# A nanobody against a bacterial 3-hydroxyacyl-ACP dehydratase

The target is a bacterial 3-hydroxyacyl-ACP dehydratase, an enzyme of fatty acid synthesis, or possibly one domain of it. The site centres on a strand offering both backbone hydrogen bonds and hydrophobic side chains, with acidic residues nearby.

Target sequence: MNILTQHLYTLMMQEEAQALVVLADEAHPVFKAHFEGNPLLPAFLQVDMIAEIFGLQVTGISRSKFMEPLRPSDEVLIRLEKRSQGVKVRLMKQERMCSEMSLDVR

Starting nanobody: QVQLVESGGGLVQPGGSLRLSCVASGFTGNNYLLNWFRQAPGKEREFVAGVNLEDDVIYYADSVKGRFTVSRDDAKNTVYLQMNSLKPEDTGVYYCKRQKIGTLDALWGQGTQVTVSS

Predicted starting complex, target first:
């Protein structure tokens, strides 16, 4: 169990290739410790969260784009797209793409 | 063993209200998601609203925010969807779904028809 992801998000809906989560508020240790005054969810915790939700064993990240930060209390739609080698993941707020990653998985 | 039964659907004029119920027999524990989905003819099933029973957090699709309300009566093992200010685009079969958190283990009800028409 990853202690940094404990209570970091609340799962609201999950299907095989998508999930909805609500991120913890500013009181969560991740947000208090890292980014006082301008809290955001670091990329490595985005990956940890995705891996935890979808049961993935991530072995690498072959590509990543971060267009908009994820912040406390954000409502985030996560979509997976299977590829021949790994998965493509998009994290979105209100139909705006915030992060896109290509994850290598075992 | 566990069954989900939706009820409360019907025909209503635009602007009207309906309350849907999802009764879960044998419903125990709080490690579940309880979601409402709907499906209009010729369209994909879409998420409407839900509650995480572990955290009591409620979430609504943007298309229904401010008009629909989810509530629970744990003594009756029931989750409600209060639908106000109904529009023709809300027409469809409404399903409740219970999913064990952290898995794809899900149970669907058989659905209840909601028709919003003048």
């Amino acid at each position: 169990m990853n202690i940094l992801t404990q209570h970091l998000y609340t799962l609201m809906m999950q299907e095989e290739a998508q999930a909805l989560v609500v991120l913890a508020d500013e009181a969560h240790p991740v947000f208090k410790a890292h980014f006082e005054g301008n809290p955001l969810l670091p990329a490595f915790l985005q990956v940890d969260m995705i891996a935890e939700i979808f049961g993935l064993q991530v072995t690498g990240i072959s590509r990543s784009k971060f267009m908009e930060p994820l912040r406390p209390s954000d409502e985030v739609l996560i979509r997976l797209e299977k590829r021949s080698q790994g998965v493509k993941v998009r994290l979105m707020k209100q139909e705006r793409m915030c992060s896109e990653m290509s994850l290598d998985v075992r | 063993q566990v069954q989900l039964v939706e009820s409360g659907g019907g025909l209503v004029q635009p602007g009207g209200s309906l309350r849907l119920s999802c009764v879960a027999s044998g419903f125990t524990g709080n490690n579940y998601l309880l979601n409402w989905f709907r499906q209009a003819p010729g369209k994909e099933r879409e998420f409407v609203a839900g509650v995480n029973l572990e955290d009591d957090v409620i979430y609504y699709a943007d298309s229904v925010k401010g008009r629909f309300t989810v509530s629970r009566d744990d003594a009756k093992n029931t989750v409600y969807l209060q639908m106000n200010s109904l529009k023709p685009e809300d027409t469809g079969v409404y399903y409740c779904k219970r999913q064990k958190i952290g898995t794809l283990d899900a149970l669907w009800g058989q659905g209840t028809q909601v028709t919003v028409s003048s």

Numbering is sequential along each chain, with no antibody scheme applied. Every structure and effect here is computed, and none has been confirmed by experiment.

At the start, the nanobody follows the target's strand from T10 to E15. CDR2 covers T10 and M12, while CDR1 and the framework residues F37 and F47 gather around M13. The nanobody's N52, N35, K97 and Q99 hydrogen-bond to the target backbone, and its K65 forms a salt bridge with target E75. All swaps are in the nanobody, and each mutant is compared with the parent sequence, the best design so far.

## L33I and D55R

If L33I and D55R are made, the nanobody is predicted to bind much better. In CDR1, I33 keeps target L11 and M12 but lets go of M13, and F37 loses target E15. In CDR2, D55 hydrogen-bonds to target T10, whereas the longer arginine packs on T10 and reaches H7, adding packing and a hydrogen bond there. That reach plausibly explains the gain, though the swaps are not separated. This mutant becomes the parent sequence.

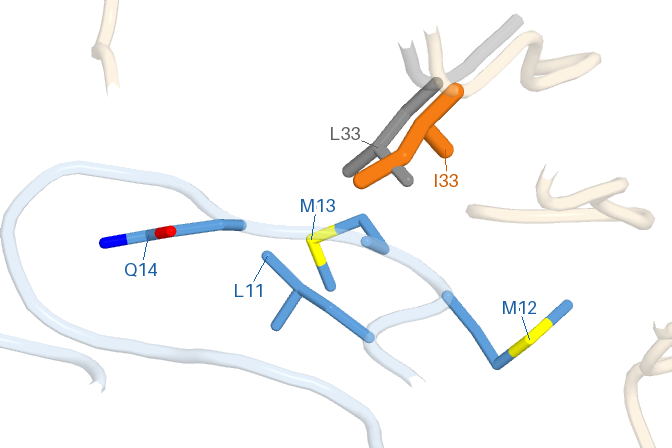
L33I beside target L11, M12, M13 and Q14, with the old side chain gray, the new one orange and target residues blue. These views use one predicted model apiece and draw its polar contacts as dashes; the text goes by what most predictions agree on, which may be fewer bonds.

## I33L and I58L

Now, when it comes to I33L and I58L, predicted binding gets much worse. The mutant has no reliable placement on the target. Leucine 33 is already accommodated in the starting design, so suspicion falls on CDR2 position 58 or the combination. I58 only grazes target M12, and its contacts do not explain the drop.

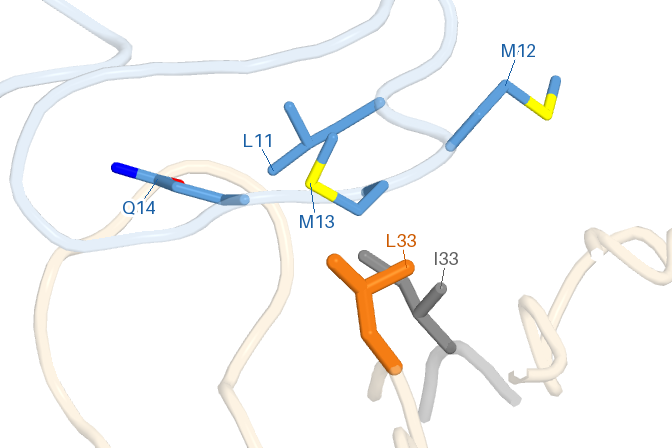
I33L with target L11, M12, M13 and Q14.

## I33T, R55Y and Y59R

Introducing I33T, R55Y and Y59R is expected to lower binding sharply, and no dependable complex emerges. Threonine offers less hydrophobic surface to target L11 and M12, and the arginine that reaches H7 is gone. Y59, in CDR2, lies on target M12, L20 and E75; an arginine there might suit the glutamate but sit poorly on the other two. We keep the parent sequence.

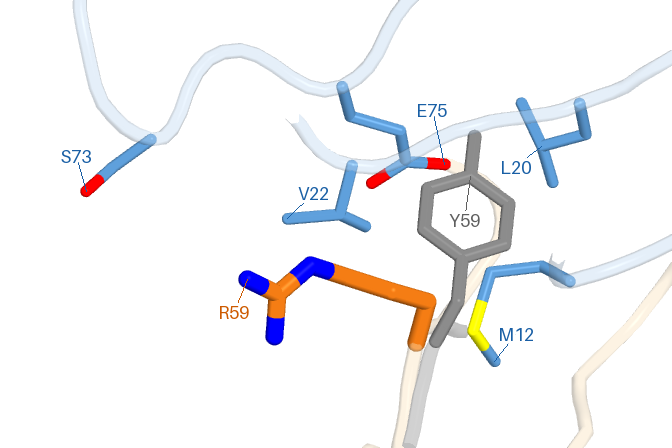
Y59R among target M12, L20, V22, S73 and E75.

## I33F, N35L and N52T

With I33F, N35L and N52T in place, the nanobody appears to fall far below the parent sequence, with no convincing modelled pose. N35 in CDR1 and N52 in CDR2 hydrogen-bond to the backbone of target M12 and L11, respectively. Replacing both amides while putting a ring at 33 may disturb too much of the fit along the strand.

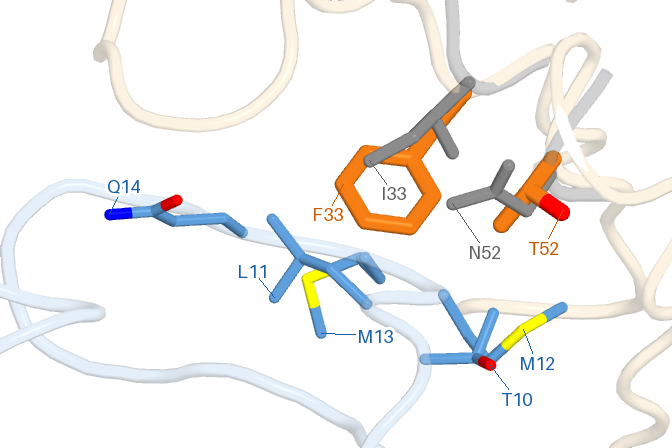
I33F and N52T, overlaid on the parent's pose, with target T10 through Q14.

## I33M, G50E and Y59I

The modelled interaction made by the I33M, G50E and Y59I mutant loses a great deal of strength, and its position is uncertain. G50, in CDR2, just brushes target M12, so a glutamate could force bulk and charge against a hydrophobic side chain. That is only a guess, since two other residues touching M12 change with it.

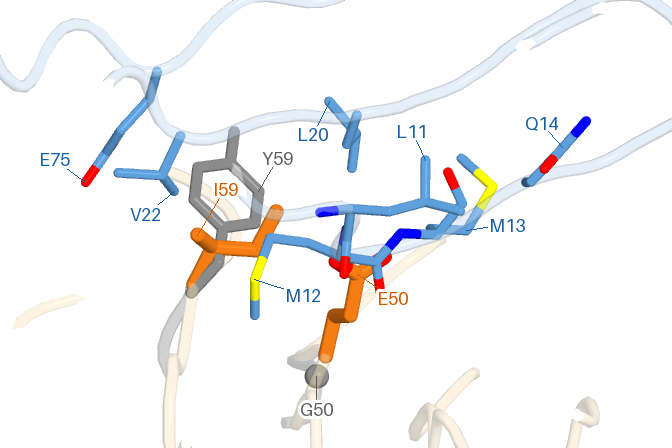
Y59I and G50E, overlaid on the parent's pose, with target L11 through Q14, L20, V22 and E75.

## V51F, R55Y and I58Y

If V51F, R55Y and I58Y are made, the nanobody is predicted to bind worse. CDR2 positions 51 and 58 hardly reach target M12 before or after. Y55 still packs on target T10 but has neither of the arginine's contacts with H7, and Q99 loses its packing on target Q14. These losses may account for the decline, and the parent sequence stands.

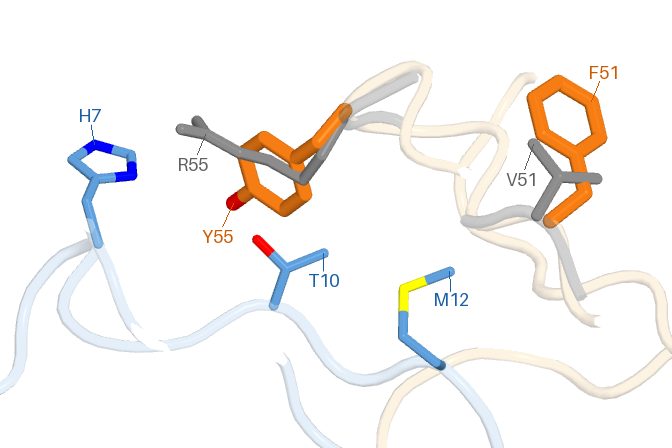
R55Y and V51F with target H7, T10 and M12.

## I33L and Y59W

Now, for I33L and Y59W, computed binding gets worse. L33 regains target M13, F37 regains E15, and the tryptophan adds V22 to the tyrosine's partners M12, L20 and E75. The contacts do not explain this result: touching more of the target need not mean fitting it better.

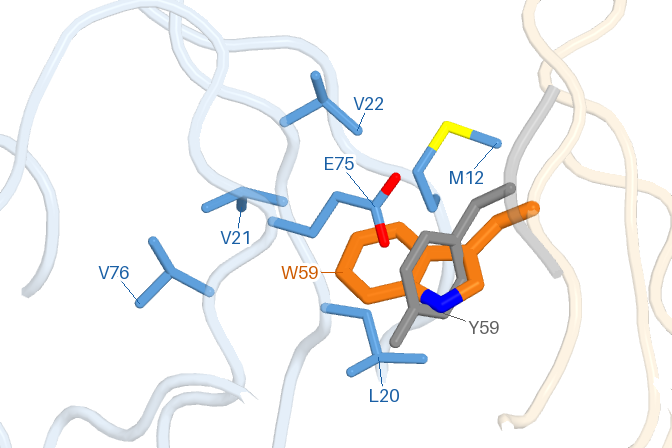
Y59W against target M12, L20, V21, V22, E75 and V76.

## I33Y and Y59F

Introducing I33Y and Y59F should lower binding steeply, according to the prediction, which finds no settled pose. Position 59 loses only a hydroxyl, whereas 33 trades a compact aliphatic group for a large ring beside target L11 and M12. Crowding at 33 seems the likelier cause, though neither swap is tested alone.

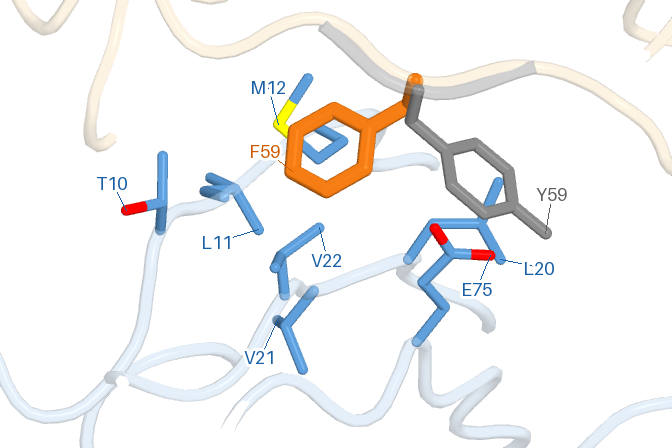
Y59F, overlaid on the parent's pose, with target T10, L11, M12, L20, V21, V22 and E75.

## N52F and Y59M

With N52F and Y59M in place, the nanobody appears to match the parent sequence in predicted binding. F52 packs on target T10 and M12 but cannot make the hydrogen bond to the L11 backbone. M59 keeps the tyrosine's partners and adds V21, while R55 switches from packing on T10 to hydrogen-bonding with it. Gains may offset losses, so neither the amide at 52 nor the ring at 59 looks indispensable. Neither swap is carried forward.

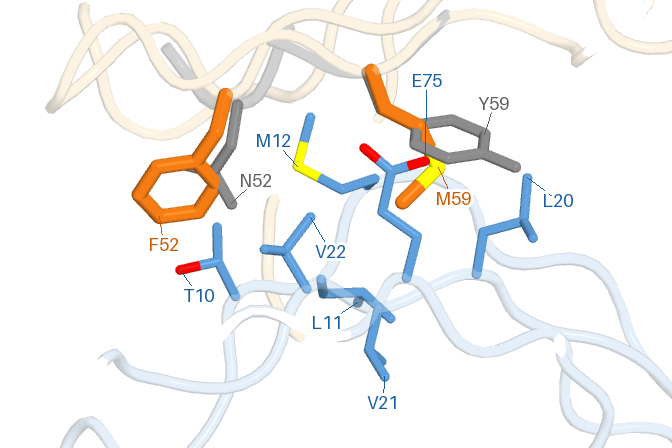
Y59M and N52F with target T10, L11, M12, L20, V21, V22 and E75.

## V51E, R55N and Q99E

The modelled interaction made by the V51E, R55N and Q99E mutant loses strength against the parent sequence. E51 stays peripheral, and the shorter N55 hydrogen-bonds to target T10 without reaching H7. In CDR3, E99 keeps a bond to the target's Q14 backbone and shifts its packing from Q14 to M13. Meanwhile K97 loses its backbone bond, N35 comes off M13, and the nanobody's D62 approaches target E75. Adding acids opposite an already acidic site may compound these losses.

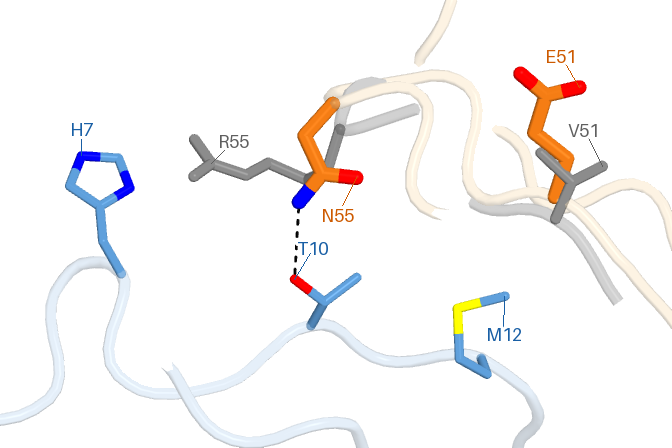
R55N and V51E with target H7, T10 and M12.

## N52L and V57F

If N52L and V57F are made, binding is expected to be much worse, and the nanobody cannot be placed with confidence. In the parent sequence, V57 of CDR2 sits against target T10, M12 and V22. Since F52 is tolerated without the backbone hydrogen bond, losing that bond is probably not the whole story. A rigid ring at 57 may fit badly.

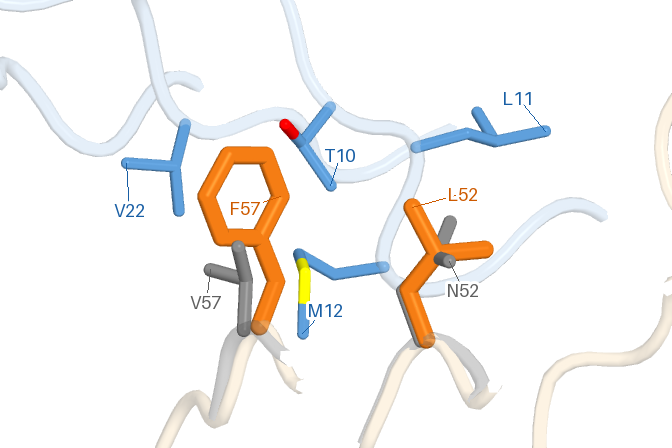
V57F and N52L, overlaid on the parent's pose, with target T10, L11, M12 and V22.

## I33M and R55T

Now, when it comes to I33M and R55T, predicted binding falls a long way, leaving no trustworthy pose. Threonine is presumably too short to reach target H7, and methionine changes the shape presented to L11 and M12. Both mutants carrying M33 fare this way, although each has other swaps.

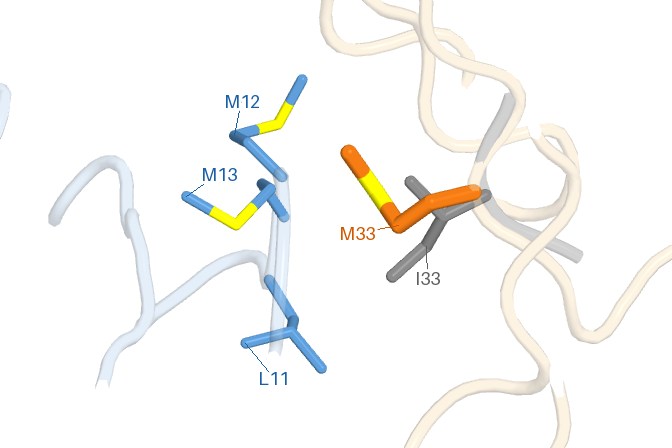
I33M, overlaid on the parent's pose, with target L11, M12 and M13.

## N35A, Y59I and Q99S

Introducing N35A, Y59I and Q99S is predicted to leave binding about intact. A35 and S99 make no lasting contact, so their bonds to the backbone of target M12 and Q14 disappear. K97 trades its own backbone bond for a salt bridge with target E15, F37 replaces F47 on M13, and L104 in CDR3 leaves Q14. I59 retains M12, L20 and E75, again showing that an aliphatic residue can serve there. The new salt bridge may compensate for the lost bonds, but with no net gain we keep the parent sequence.

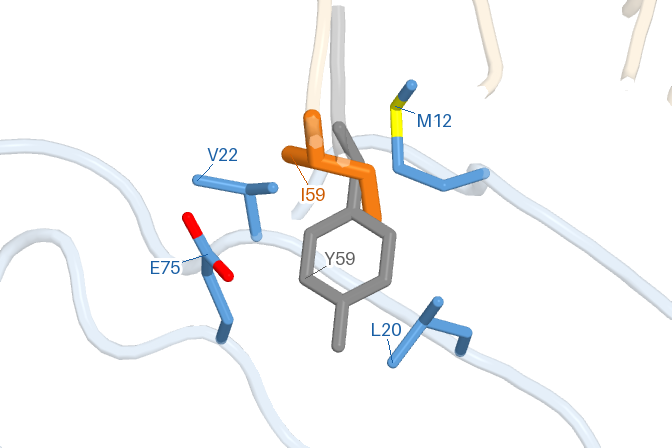
Y59I with target M12, L20, V22 and E75.

## N35K, I58V and L104F

With N35K, I58V and L104F in place, the nanobody appears far weaker than the parent sequence, and its modelled position is unreliable. Alanine is tolerated at 35, but a long, charged lysine may not fit beside target M12 and M13. Phenylalanine could also disturb the way L104 lies along target Q14, E15 and E16. The small change at peripheral 58 cannot be ruled out either.

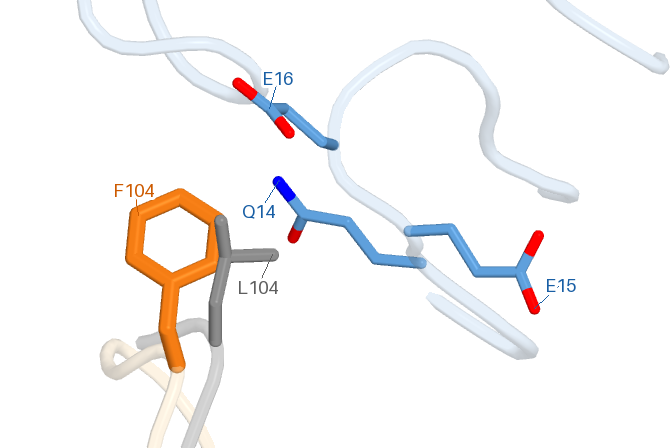
L104F, overlaid on the parent's pose, with target Q14, E15 and E16.

## V57R and Y59L

The modelled interaction made by the V57R and Y59L mutant gains strength over the parent sequence. R57 keeps the valine's packing on target T10, M12 and V22, presumably through its aliphatic stem, and forms no salt bridge. L59 holds M12, L20 and E75 and adds V22. The pair may fit this largely hydrophobic patch more closely, even though the nanobody's D62 now sits near the like-charged E75. Both swaps enter the parent sequence.

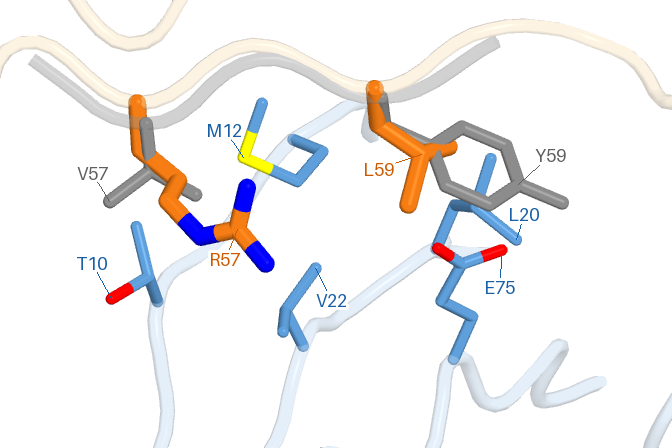
Y59L and V57R against target T10, M12, L20, V22 and E75.

## I33L, R57K and I58Y

If I33L, R57K and I58Y are made, the nanobody is predicted to bind better. L33 recovers target M13, K57 keeps the arginine's three partners, and Y58 only skims M12. The M13 contact may help, but L33 and Y58 each appear in poorer mutants too, so the credit belongs to the combination. All three swaps are kept.

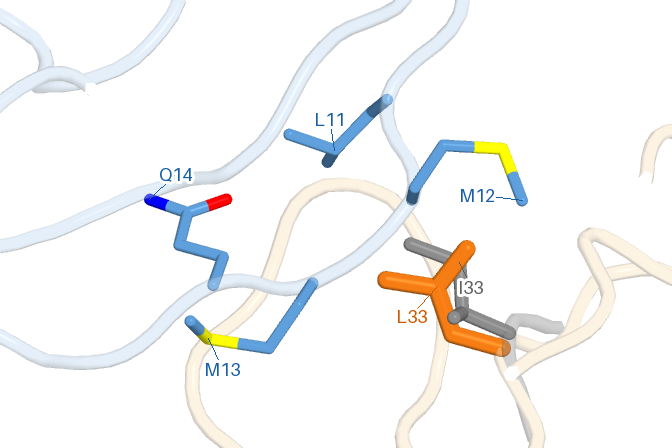
I33L beside target L11, M12, M13 and Q14.

## What this target wants from a binder

That last mutant is the best design overall, with a confidently modelled interface and much better predicted binding than the start. It differs from the start by D55R, V57K, I58Y and Y59L, all in CDR2.

Final nanobody: QVQLVESGGGLVQPGGSLRLSCVASGFTGNNYLLNWFRQAPGKEREFVAGVNLERDKYLYADSVKGRFTVSRDDAKNTVYLQMNSLKPEDTGVYYCKRQKIGTLDALWGQGTQVTVSS

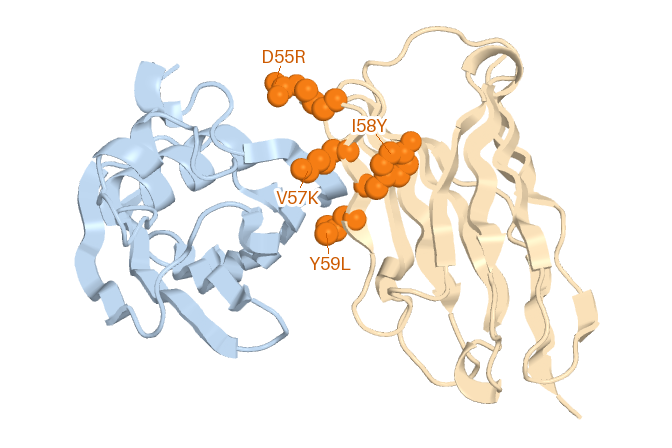
The whole final complex, with the target pale blue, the nanobody pale orange and side chains that differ from the start as orange spheres.

The predictions favor hydrophobic cover of the target's L11, M12, M13, L20 and V22. On the nanobody, that means leucine or isoleucine at 33, the framework phenylalanines at 37 and 47, and a nonaromatic hydrophobic residue at 59, with leucine in the best design. Long, flexible basic side chains are favored at 55 and 57. R55 reaches target H7 in earlier models but only packs on T10 in the final one, so its value may not rest on that hydrogen bond.

Around this core, the best design keeps backbone hydrogen bonds from N35, N52, K97 and Q99, the K65 salt bridge to target E75, and L104 along target Q14 to E16. The backbone bonds can be traded for other contacts, though with no predicted gain.

The predictions disfavor rings, methionine or threonine at 33, leucine or lysine at 35, a ring at 57, loss of R55, and added acidic residues. Every swap here comes with others, so these are patterns across combinations, and none is established for a single residue.